# Reading a nanobody interface on ribosomal protein S15, substitution by substitution

The target was 30S ribosomal protein S15 from Candidatus Nanopusillus sp., a protein that binds ribosomal RNA in the small subunit. The chain shown may be one domain of it.

Target, ribosomal protein S15: MEEVQKQVNPEEVKQIILDLWKKGYTKSDIGRILKEEYNIYDIRDVLGKKLSMVLEELGVKEDIPEDLLFLFRKAFRIMKHLERNKHDPHAKKALERVESQIKILIRYYIRKKKLPSNFRYSRGIVKIYGST

The binder was a nanobody, numbered sequentially along the chain shown.

Binder, starting nanobody: QVQLVESGGGLVQAGGSLRLSCAASGITDSINFVGWYRQAPGKERELVAGINLGSGSTYYADSVKGRFTISRDNAKNTVYLQMNSLKPEDTAVYYCAADDPRDPLERYWGQGTQVTVSS

The two are predicted to dock like this:
Amino acid sequence: MEEVQKQVNPEEVKQIILDLWKKGYTKSDIGRILKEEYNIYDIRDVLGKKLSMVLEELGVKEDIPEDLLFLFRKAFRIMKHLERNKHDPHAKKALERVESQIKILIRYYIRKKKLPSNFRYSRGIVKIYGST
Amino acid sequence: QVQLVESGGGLVQAGGSLRLSCAASGITDSINFVGWYRQAPGKERELVAGINLGSGSTYYADSVKGRFTISRDNAKNTVYLQMNSLKPEDTAVYYCAADDPRDPLERYWGQGTQVTVSS
């Protein structure tokens, strides 16, 4: 009874992928770990999709530099506060300052090729990254 | 300068599926976010799904995770919301919205499409 890996449940594989991502492993690392530790040679055979699409289904955001992610989370908290307290001028100024910091940091990371060249700030994407 | 047109709404029985489309026209090359919002009678408008057009990253509200999928077709300049396993509480007017980073305070809205889920 030494070869039972062919019976790996697709939902178990998805959870393994999510856990590895949360630990900070790259897509390349996840692919390697699935092959070496779980005998999953090609996740498309098990899940019918490539790893990037599986991660998207699981709600995983692309890797954003940690300092930028921190600023998105800060903007998200201020925006939530402003939803409850629409007439708070101190919070409005705080949000503007955080947005300025975000735009500067995005430009920097585009130059360093850690973000796609078309990455831009808008308040809509705050929910995408800051709600994590 | 951006116009959004939603389509695909309608009446469907609980457990059924619908696919909403949001077609964008005008000067769309700077749009970086598209979201689907919904508003039920007497409730506030809520974001149910969103997509960063640059990175492809997505957002889903907890109430729709696993049932709704947002996607895009770059060739058609269209964003879709696939809605599966529909429930009566999904009944709402669904709006497509788009953000332009050149004016982060400005958001473009469609006119909305009604989705009604009967039990």
């Amino acid at each position: 009874m030494e070869e039972v890996q062919k019976q790996v449940n697709p939902e178990e594989v998805k959870q393994i992928i999510l856990d590895l991502w949360k630990k900070g492993y790259t897509k390349s690392d996840i692919g390697r770990i699935l092959k070496e530790e779980y005998n999953i040679y090609d996740i498309r055979d098990v899940l019918g999709k490539k790893l990037s699409m599986v991660l998207e289904e699981l709600g995983v955001k692309e890797d954003i530099p940690e300092d930028l992610l921190f600023l998105f989370r800060k903007a998200f908290r201020i925006m939530k506060h402003l939803e409850r307290n629409k007439h708070d001028p101190h919070a409005k100024k705080a949000l503007e300052r955080v947005e300025s910091q975000i735009k500067i940091l995005i430009r920097y990371y585009i130059r360093k090729k850690k973000l796609p060249s078309n990455f831009r700030y808008s308040r809509g994407i705050v929910k995408i990254y800051g709600s994590t | 300068q951006v116009q959004l047109v939603e389509s695909g709404g309608g009446l469907v029985q609980a457990g059924g599926s619908l696919r909403l489309s949001c077609a964008a026209s005008g000067i769309t090359d700077s749009i970086n976010f598209v979201g689907w919002y919904r508003q039920a009678p007497g409730k506030e408008r809520e974001l149910v799904a969103g997509i960063n057009l640059g990175s492809g990253s997505t957002y889903y509200a907890d109430s729709v995770k696993g049932r709704f999928t947002i996607s895009r077709d770059n060739a058609k300049n269209t964003v879709y919301l696939q809605m599966n396993s529909l429930k009566p509480e999904d009944t709402a007017v669904y709006y497509c919205a788009a953000d332009d980073p050149r004016d982060p305070l400005e958001r473009y809205w469609g006119q909305g499409t009604q989705v009604t889920v009967s039990s």

Everything below is computed: a structure prediction model, not a laboratory assay, supplied both the contacts and the verdict on each mutant.

The site spanned a target loop, Pro116 to Ser122, and the helical stretch that followed, Arg123 to Ser131. It mixed positive charge (Arg120, Arg123, Lys127) with greasy surface (Ile125, Ile128) and hydroxyl groups (Ser122, Tyr129). In the starting nanobody, Asn32 and Asp99 hydrogen-bonded around target Ser122, Phe33 covered Gly124, Ile125 and Ile128, and Asn52, Ser55 and Ser57 hydrogen-bonded to target Tyr129. Tyr59 lay against Lys127 and Ile128, Leu47 against Lys127, and Pro101 against Arg120.

Each mutant was built on the parent sequence, meaning the best design up to that point.

## Asn32 to Leu with Thr58 to Lys

Introduced into this binder, Asn32 to Leu with Thr58 to Lys was predicted to be a large setback for binding, so the parent sequence stayed the same. Binder Asn32, in CDR1, had hydrogen-bonded to target Ser122 and to the backbone of Arg120; Thr58, in CDR2, only grazed Ile128. The model could not place the mutant reliably, so its new contacts are unknown. A likely factor is that leucine, being nonpolar, could not replace asparagine's hydrogen bonds.

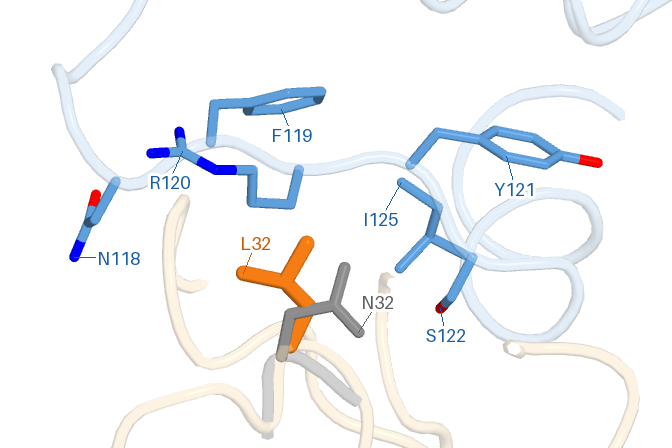
Binder Asn32 to Leu, laid onto the earlier pose near target Arg120, Ser122 and Ile125, with the old side chain gray, the new one orange and target residues blue. Each close-up shows one of several predicted models, with close polar atoms joined by dashes; some don't hold up in repeat predictions, and the text doesn't count them.

## Asn32 to Tyr with Pro101 to Ser

For the Asn32 to Tyr and Pro101 to Ser variant, binding to the target probably deteriorated, and by a wide margin. The parent sequence was kept. Tyrosine put a large ring where the compact Asn32 had bonded to Arg120 and Ser122, while serine replaced a CDR3 proline that rested on Arg120. With no trustworthy pose, the two effects could not be separated, though tyrosine's bulk may have been a poor match for asparagine's place.

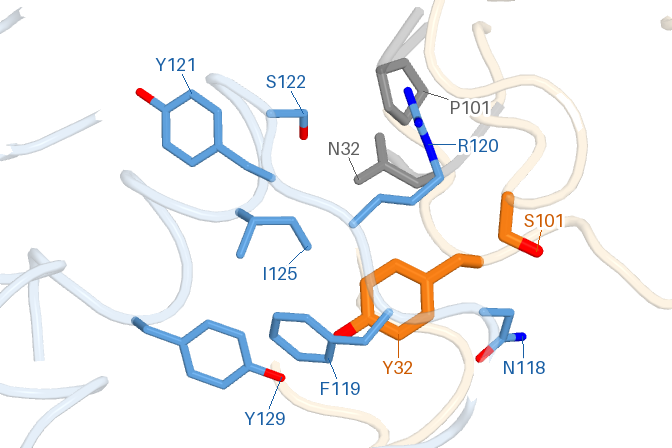
Binder Asn32 to Tyr and Pro101 to Ser, shown with target Arg120, Ser122 and Ile125.

## Phe33 to Tyr with Arg107 to Gly

Once Phe33 to Tyr and Arg107 to Gly were introduced, the nanobody became a much weaker binder by prediction, and the parent sequence did not change. Phe33, in CDR1, had covered target Gly124, Ile125 and Ile128, and tyrosine would keep its aromatic ring. Arg107, in CDR3, had touched Arg123 and Gly124 only lightly, and glycine removed its side chain altogether. The mutant's pose was unreliable, so the contacts do not show which change did the harm.

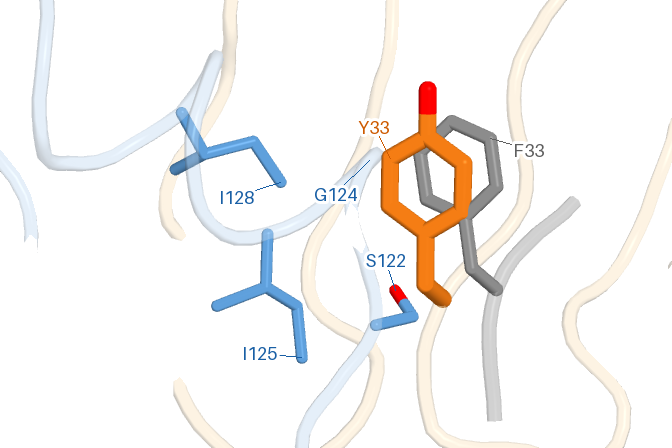
Binder Phe33 to Tyr, shown with target Gly124, Ile125 and Ile128.

## Ser55 to Leu with Pro104 to Ser

The Ser55 to Leu and Pro104 to Ser form of the binder was predicted to grip the target more tightly, and it became the new parent sequence. Ser55, in CDR2, gave up its hydrogen bond to target Tyr129. Leu55 instead lay against Asp63, Pro116 and Phe119, where a nonpolar side chain could plausibly suit the proline and phenylalanine. In CDR3, Pro104 had made slight contact with Arg123, and Ser104 made no lasting contact. The gain belongs to the pair.

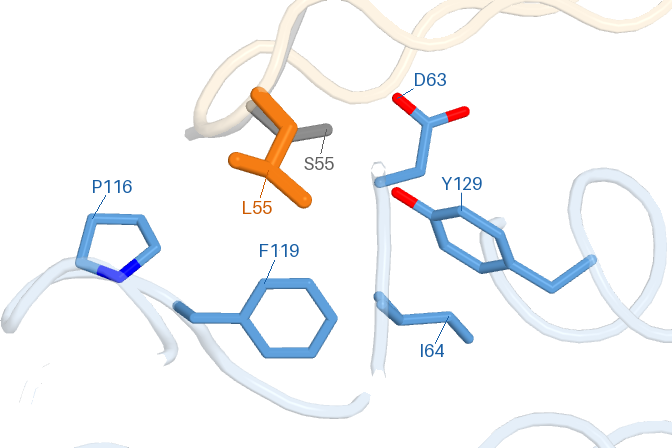
Binder Ser55 to Leu, shown with target Asp63, Pro116, Phe119 and Tyr129.

## Tyr59 to Asp with Asp99 to Asn

Per the model, Tyr59 to Asp with Asp99 to Asn probably impaired recognition of the target severely, leaving the parent sequence in place. Tyr59, in CDR2, had lain against Lys127 and Ile128; aspartate is small and charged, with no ring to cover the isoleucine. Asp99, in CDR3, had hydrogen-bonded to Ser122 and to the backbone of Gly124. Asparagine is about the same size but lacks the negative charge, which may have mattered beside a target rich in arginine and lysine. No dependable pose was available to divide the blame.

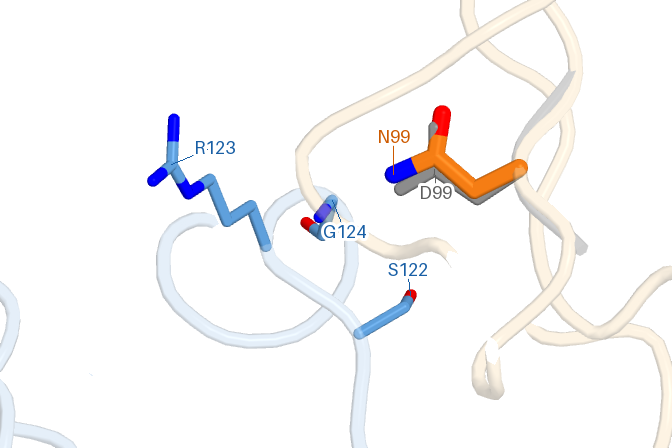
Binder Asp99 to Asn, laid onto the earlier pose beside target Ser122, Arg123 and Gly124.

## Phe33 to Tyr with Leu55 to Gly

Due to Phe33 to Tyr with Leu55 to Gly, the interaction was reinforced, according to the prediction, and this mutant became the parent sequence. Tyr33 covered the same target residues as Phe33 had: Gly124, Ile125 and Ile128. Gly55 lost leucine's contacts with Asp63 and Phe119 and kept only a faint touch on Pro116 and Asn118. The contacts do not explain the gain, but they suggest that leucine's packing was not essential. They also show that Tyr33 could be accommodated, which casts some suspicion on Gly107 in the earlier pairing, although the backgrounds differed.

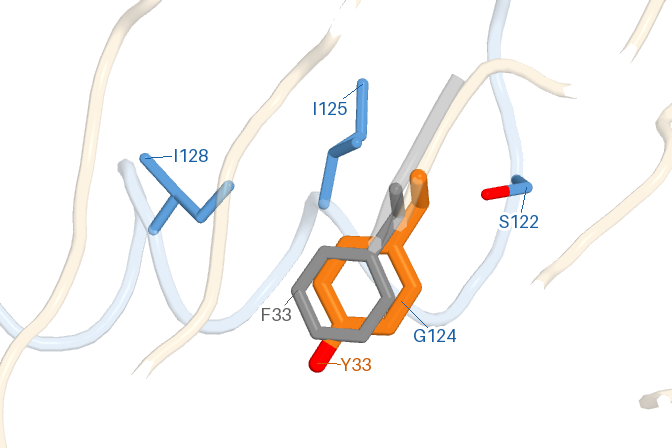
Binder Phe33 to Tyr, shown with target Gly124, Ile125 and Ile128.

## Asn32 to Gln with Gly55 to His

Introduced into this binder, Asn32 to Gln with Gly55 to His was, by prediction, a large setback for binding. The parent sequence was retained. Glutamine carries the same amide group as asparagine on a longer side chain, so the extra length may have spoiled the bonds to target Ser122 and the Arg120 backbone. Histidine also added bulk where Gly55 had only brushed Pro116 and Asn118. The pose was too uncertain to tell these apart.

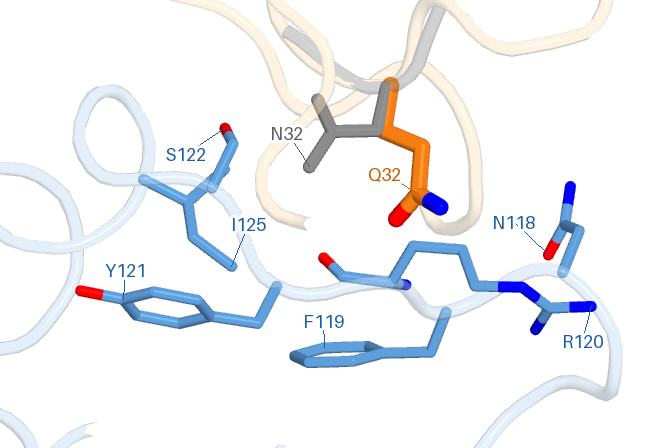
Binder Asn32 to Gln, laid onto the earlier pose near target Arg120, Ser122 and Ile125.

## Asn32 to Tyr with Pro101 to Ser, in the newer parent

For the Asn32 to Tyr and Pro101 to Ser variant, now built on the parent with Tyr33, Gly55 and Ser104, binding to the target probably deteriorated, and the parent sequence stood. This time the pose was readable. Tyr32 lay against target Asn118 and Arg120 but made neither of asparagine's hydrogen bonds. Ser101 still rested on Arg120, as Pro101 had. The lost bonds at position 32 are therefore the likelier cause, though the pair was never split.

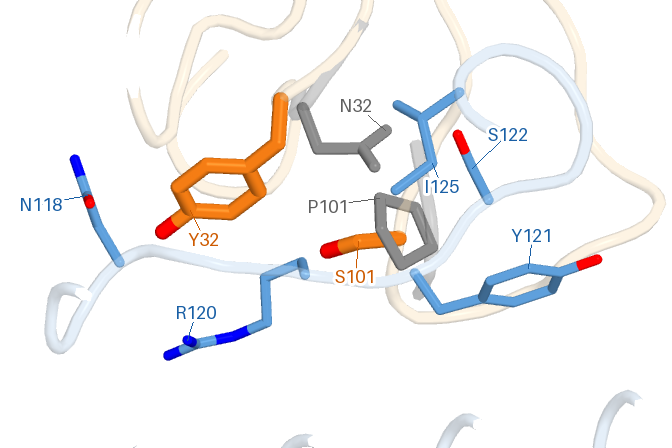
Binder Asn32 to Tyr and Pro101 to Ser, shown with target Asn118, Arg120 and Ser122.

## Tyr33 to Thr with Ile51 to Leu

Once Tyr33 to Thr and Ile51 to Leu were introduced, the nanobody became a far weaker binder in the model's estimate, and the parent sequence was unchanged. Threonine is small and has no ring to cover Gly124, Ile125 and Ile128, a probable reason for the loss. Ile51, in CDR2, had only skimmed Ile128, and leucine is of similar size and greasiness. The mutant's own contacts could not be read with confidence.

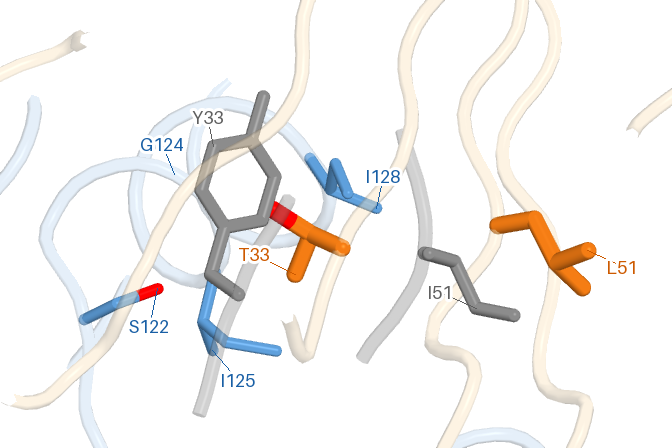
Binder Tyr33 to Thr and Ile51 to Leu, shown with target Gly124, Ile125 and Ile128.

## Tyr59 to Phe with Asp99 to Asn

The Tyr59 to Phe and Asp99 to Asn form of the binder was predicted to grip the target much less tightly, so the parent sequence remained. Phenylalanine kept the ring that faced Lys127 and Ile128 and lost only the hydroxyl. Asparagine again removed the charge of Asp99, which had bonded to Ser122 and the Gly124 backbone. That lost charge is a reasonable suspect, but without a reliable pose the tyrosine change cannot be cleared.

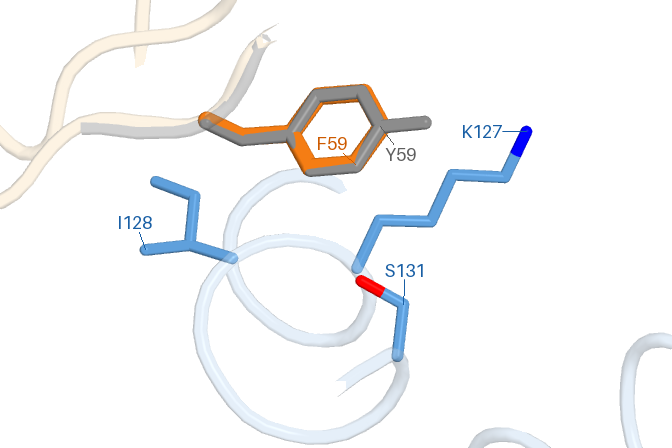
Binder Tyr59 to Phe, laid onto the earlier pose beside target Lys127, Ile128 and Ser131.

## Tyr33 to Asp with Asp99 to Thr

Per the model, Tyr33 to Asp with Asp99 to Thr probably impaired recognition of the target badly, and the parent sequence was kept. Aspartate placed a charge, and no ring, against the greasy Ile125 and Ile128. Threonine took away the negative charge at position 99. Either change could plausibly hurt; the pose was not firm enough to rank them.

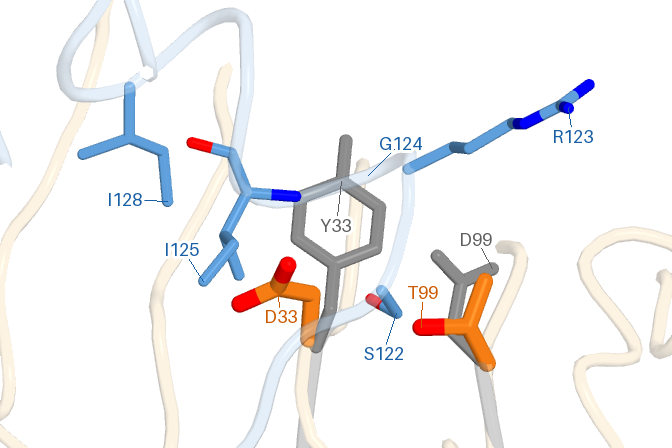
Binder Tyr33 to Asp and Asp99 to Thr, laid onto the earlier pose near target Ser122, Gly124, Ile125 and Ile128.

## Asn52 to Ser with Gly54 to His

Due to Asn52 to Ser with Gly54 to His, the interaction was, by prediction, strongly undermined, and the parent sequence carried on. Here the pose was clear but had shifted. Ser52 kept the hydrogen bond to target Tyr129 and lay against Ile128 and Tyr129 rather than Ile125. His54 hydrogen-bonded to the backbone of Asn118 and Arg120, where Gly54 had made only light contact. Binder Ser57 lost its bond to Tyr129, while Asn32, Tyr59 and Arg72 picked up new contacts. The contact list looked no poorer, so it does not explain the size of the drop.

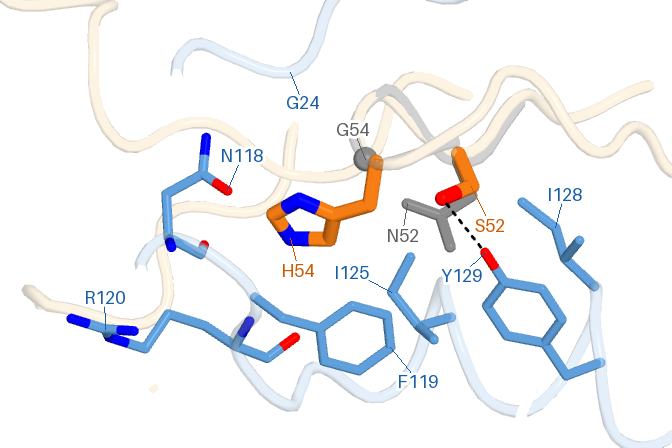
Binder Asn52 to Ser and Gly54 to His, with the old binder laid onto the new pose around target Asn118, Arg120, Ile125 and Tyr129.

## Pro101 to Tyr with Arg107 to Tyr

Introduced into this binder, Pro101 to Tyr with Arg107 to Tyr was predicted to be an improvement for binding, and the mutant became the parent sequence. Tyr101 rested on target Arg120, as Pro101 had. Tyr107 settled against Gly124, where Arg107 had made only passing contact. Nearby, Ser104 gained contact with Ser122 and a hydrogen bond to the Arg123 backbone, and Asn32 also came to rest on Ser122. Asp99 kept its hydrogen bonds but packed less closely on Ser122. The larger aromatic surface may have helped, but the two tyrosines were not tested apart.

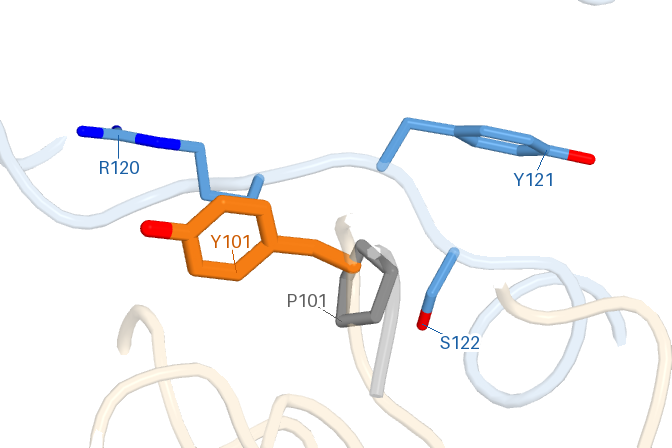
Binder Pro101 to Tyr, with the old binder laid onto the new pose near target Arg120, Tyr121 and Ser122.

## Leu53 to His with Gly54 to Phe

For the Leu53 to His and Gly54 to Phe variant, binding to the target probably deteriorated, and the parent sequence was not replaced. Leu53, in CDR2, had touched Asn118 lightly, and His53 made no lasting contact. Phe54 did lie against Asn118, more firmly than Gly54 had. The added contact brought no predicted benefit, and the contacts do not say why.

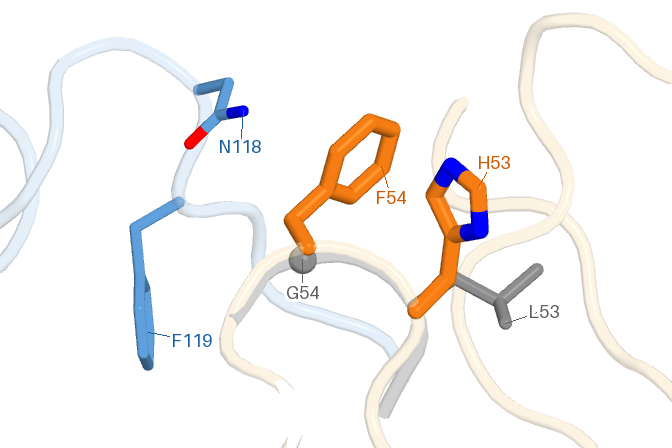
Binder Leu53 to His and Gly54 to Phe, shown with target Asn118 and Phe119.

## Asn32 to Asp with Gly55 to Arg

Once Asn32 to Asp and Gly55 to Arg were introduced, the nanobody became a far weaker binder by prediction, and the parent sequence stayed as it was. Aspartate nearly matches asparagine in size but swaps a neutral amide for a charge, which may have disturbed the bonds to Ser122 and the Arg120 backbone. Arginine put a long, positive side chain where Gly55 had scarcely met Pro116 and Asn118. No reliable pose separated the two.

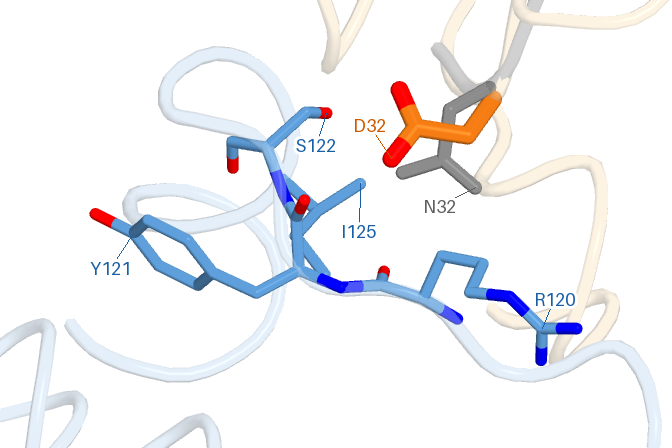
Binder Asn32 to Asp, laid onto the earlier pose near target Arg120, Ser122 and Ile125.

## The best design and what this target wants

The best design was the mutant that brought in Tyr101 and Tyr107. It differed from the starting nanobody by Tyr33, Gly55, Tyr101, Ser104 and Tyr107, and was predicted to bind far better.

Final nanobody: QVQLVESGGGLVQAGGSLRLSCAASGITDSINYVGWYRQAPGKERELVAGINLGGGSTYYADSVKGRFTISRDNAKNTVYLQMNSLKPEDTAVYYCAADDYRDSLEYYWGQGTQVTVSS

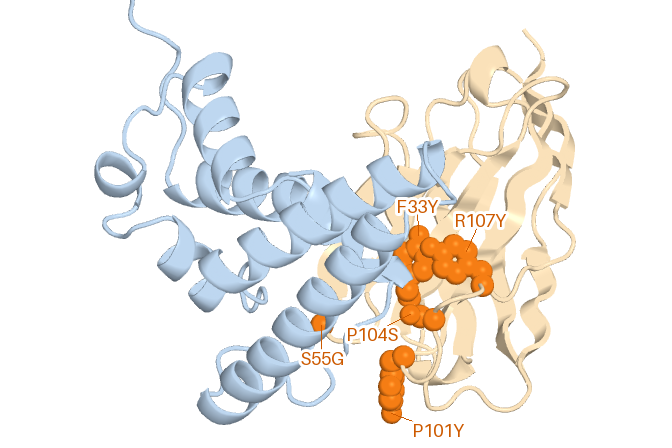
The whole final complex, with the target pale blue, the binder pale orange and the side chains that differ from the start as orange spheres.

The predictions favored a short, neutral amide at binder position 32, hydrogen-bonded to target Ser122 and the Arg120 backbone: leucine, tyrosine, glutamine and aspartate all fared worse there, though always with a partner change. They favored an aromatic residue at position 33 over Gly124, Ile125 and Ile128; threonine and aspartate came with large losses. Asp99 appeared worth keeping, since every pair that replaced it did much worse, but it was never tested alone. The same doubt covers Tyr59, whose changes always came with a change at 99.

In CDR3, tyrosines at 101 and 107 were favored as a pair, against Arg120 and Gly124, with Ser104 beside them. In CDR2, position 55 improved in company with leucine and then with glycine, so contact there seemed optional, while histidine and arginine appeared only in losing pairs. Bulky side chains at 54 are best avoided too, on the same shared evidence. More contacts did not guarantee a better prediction.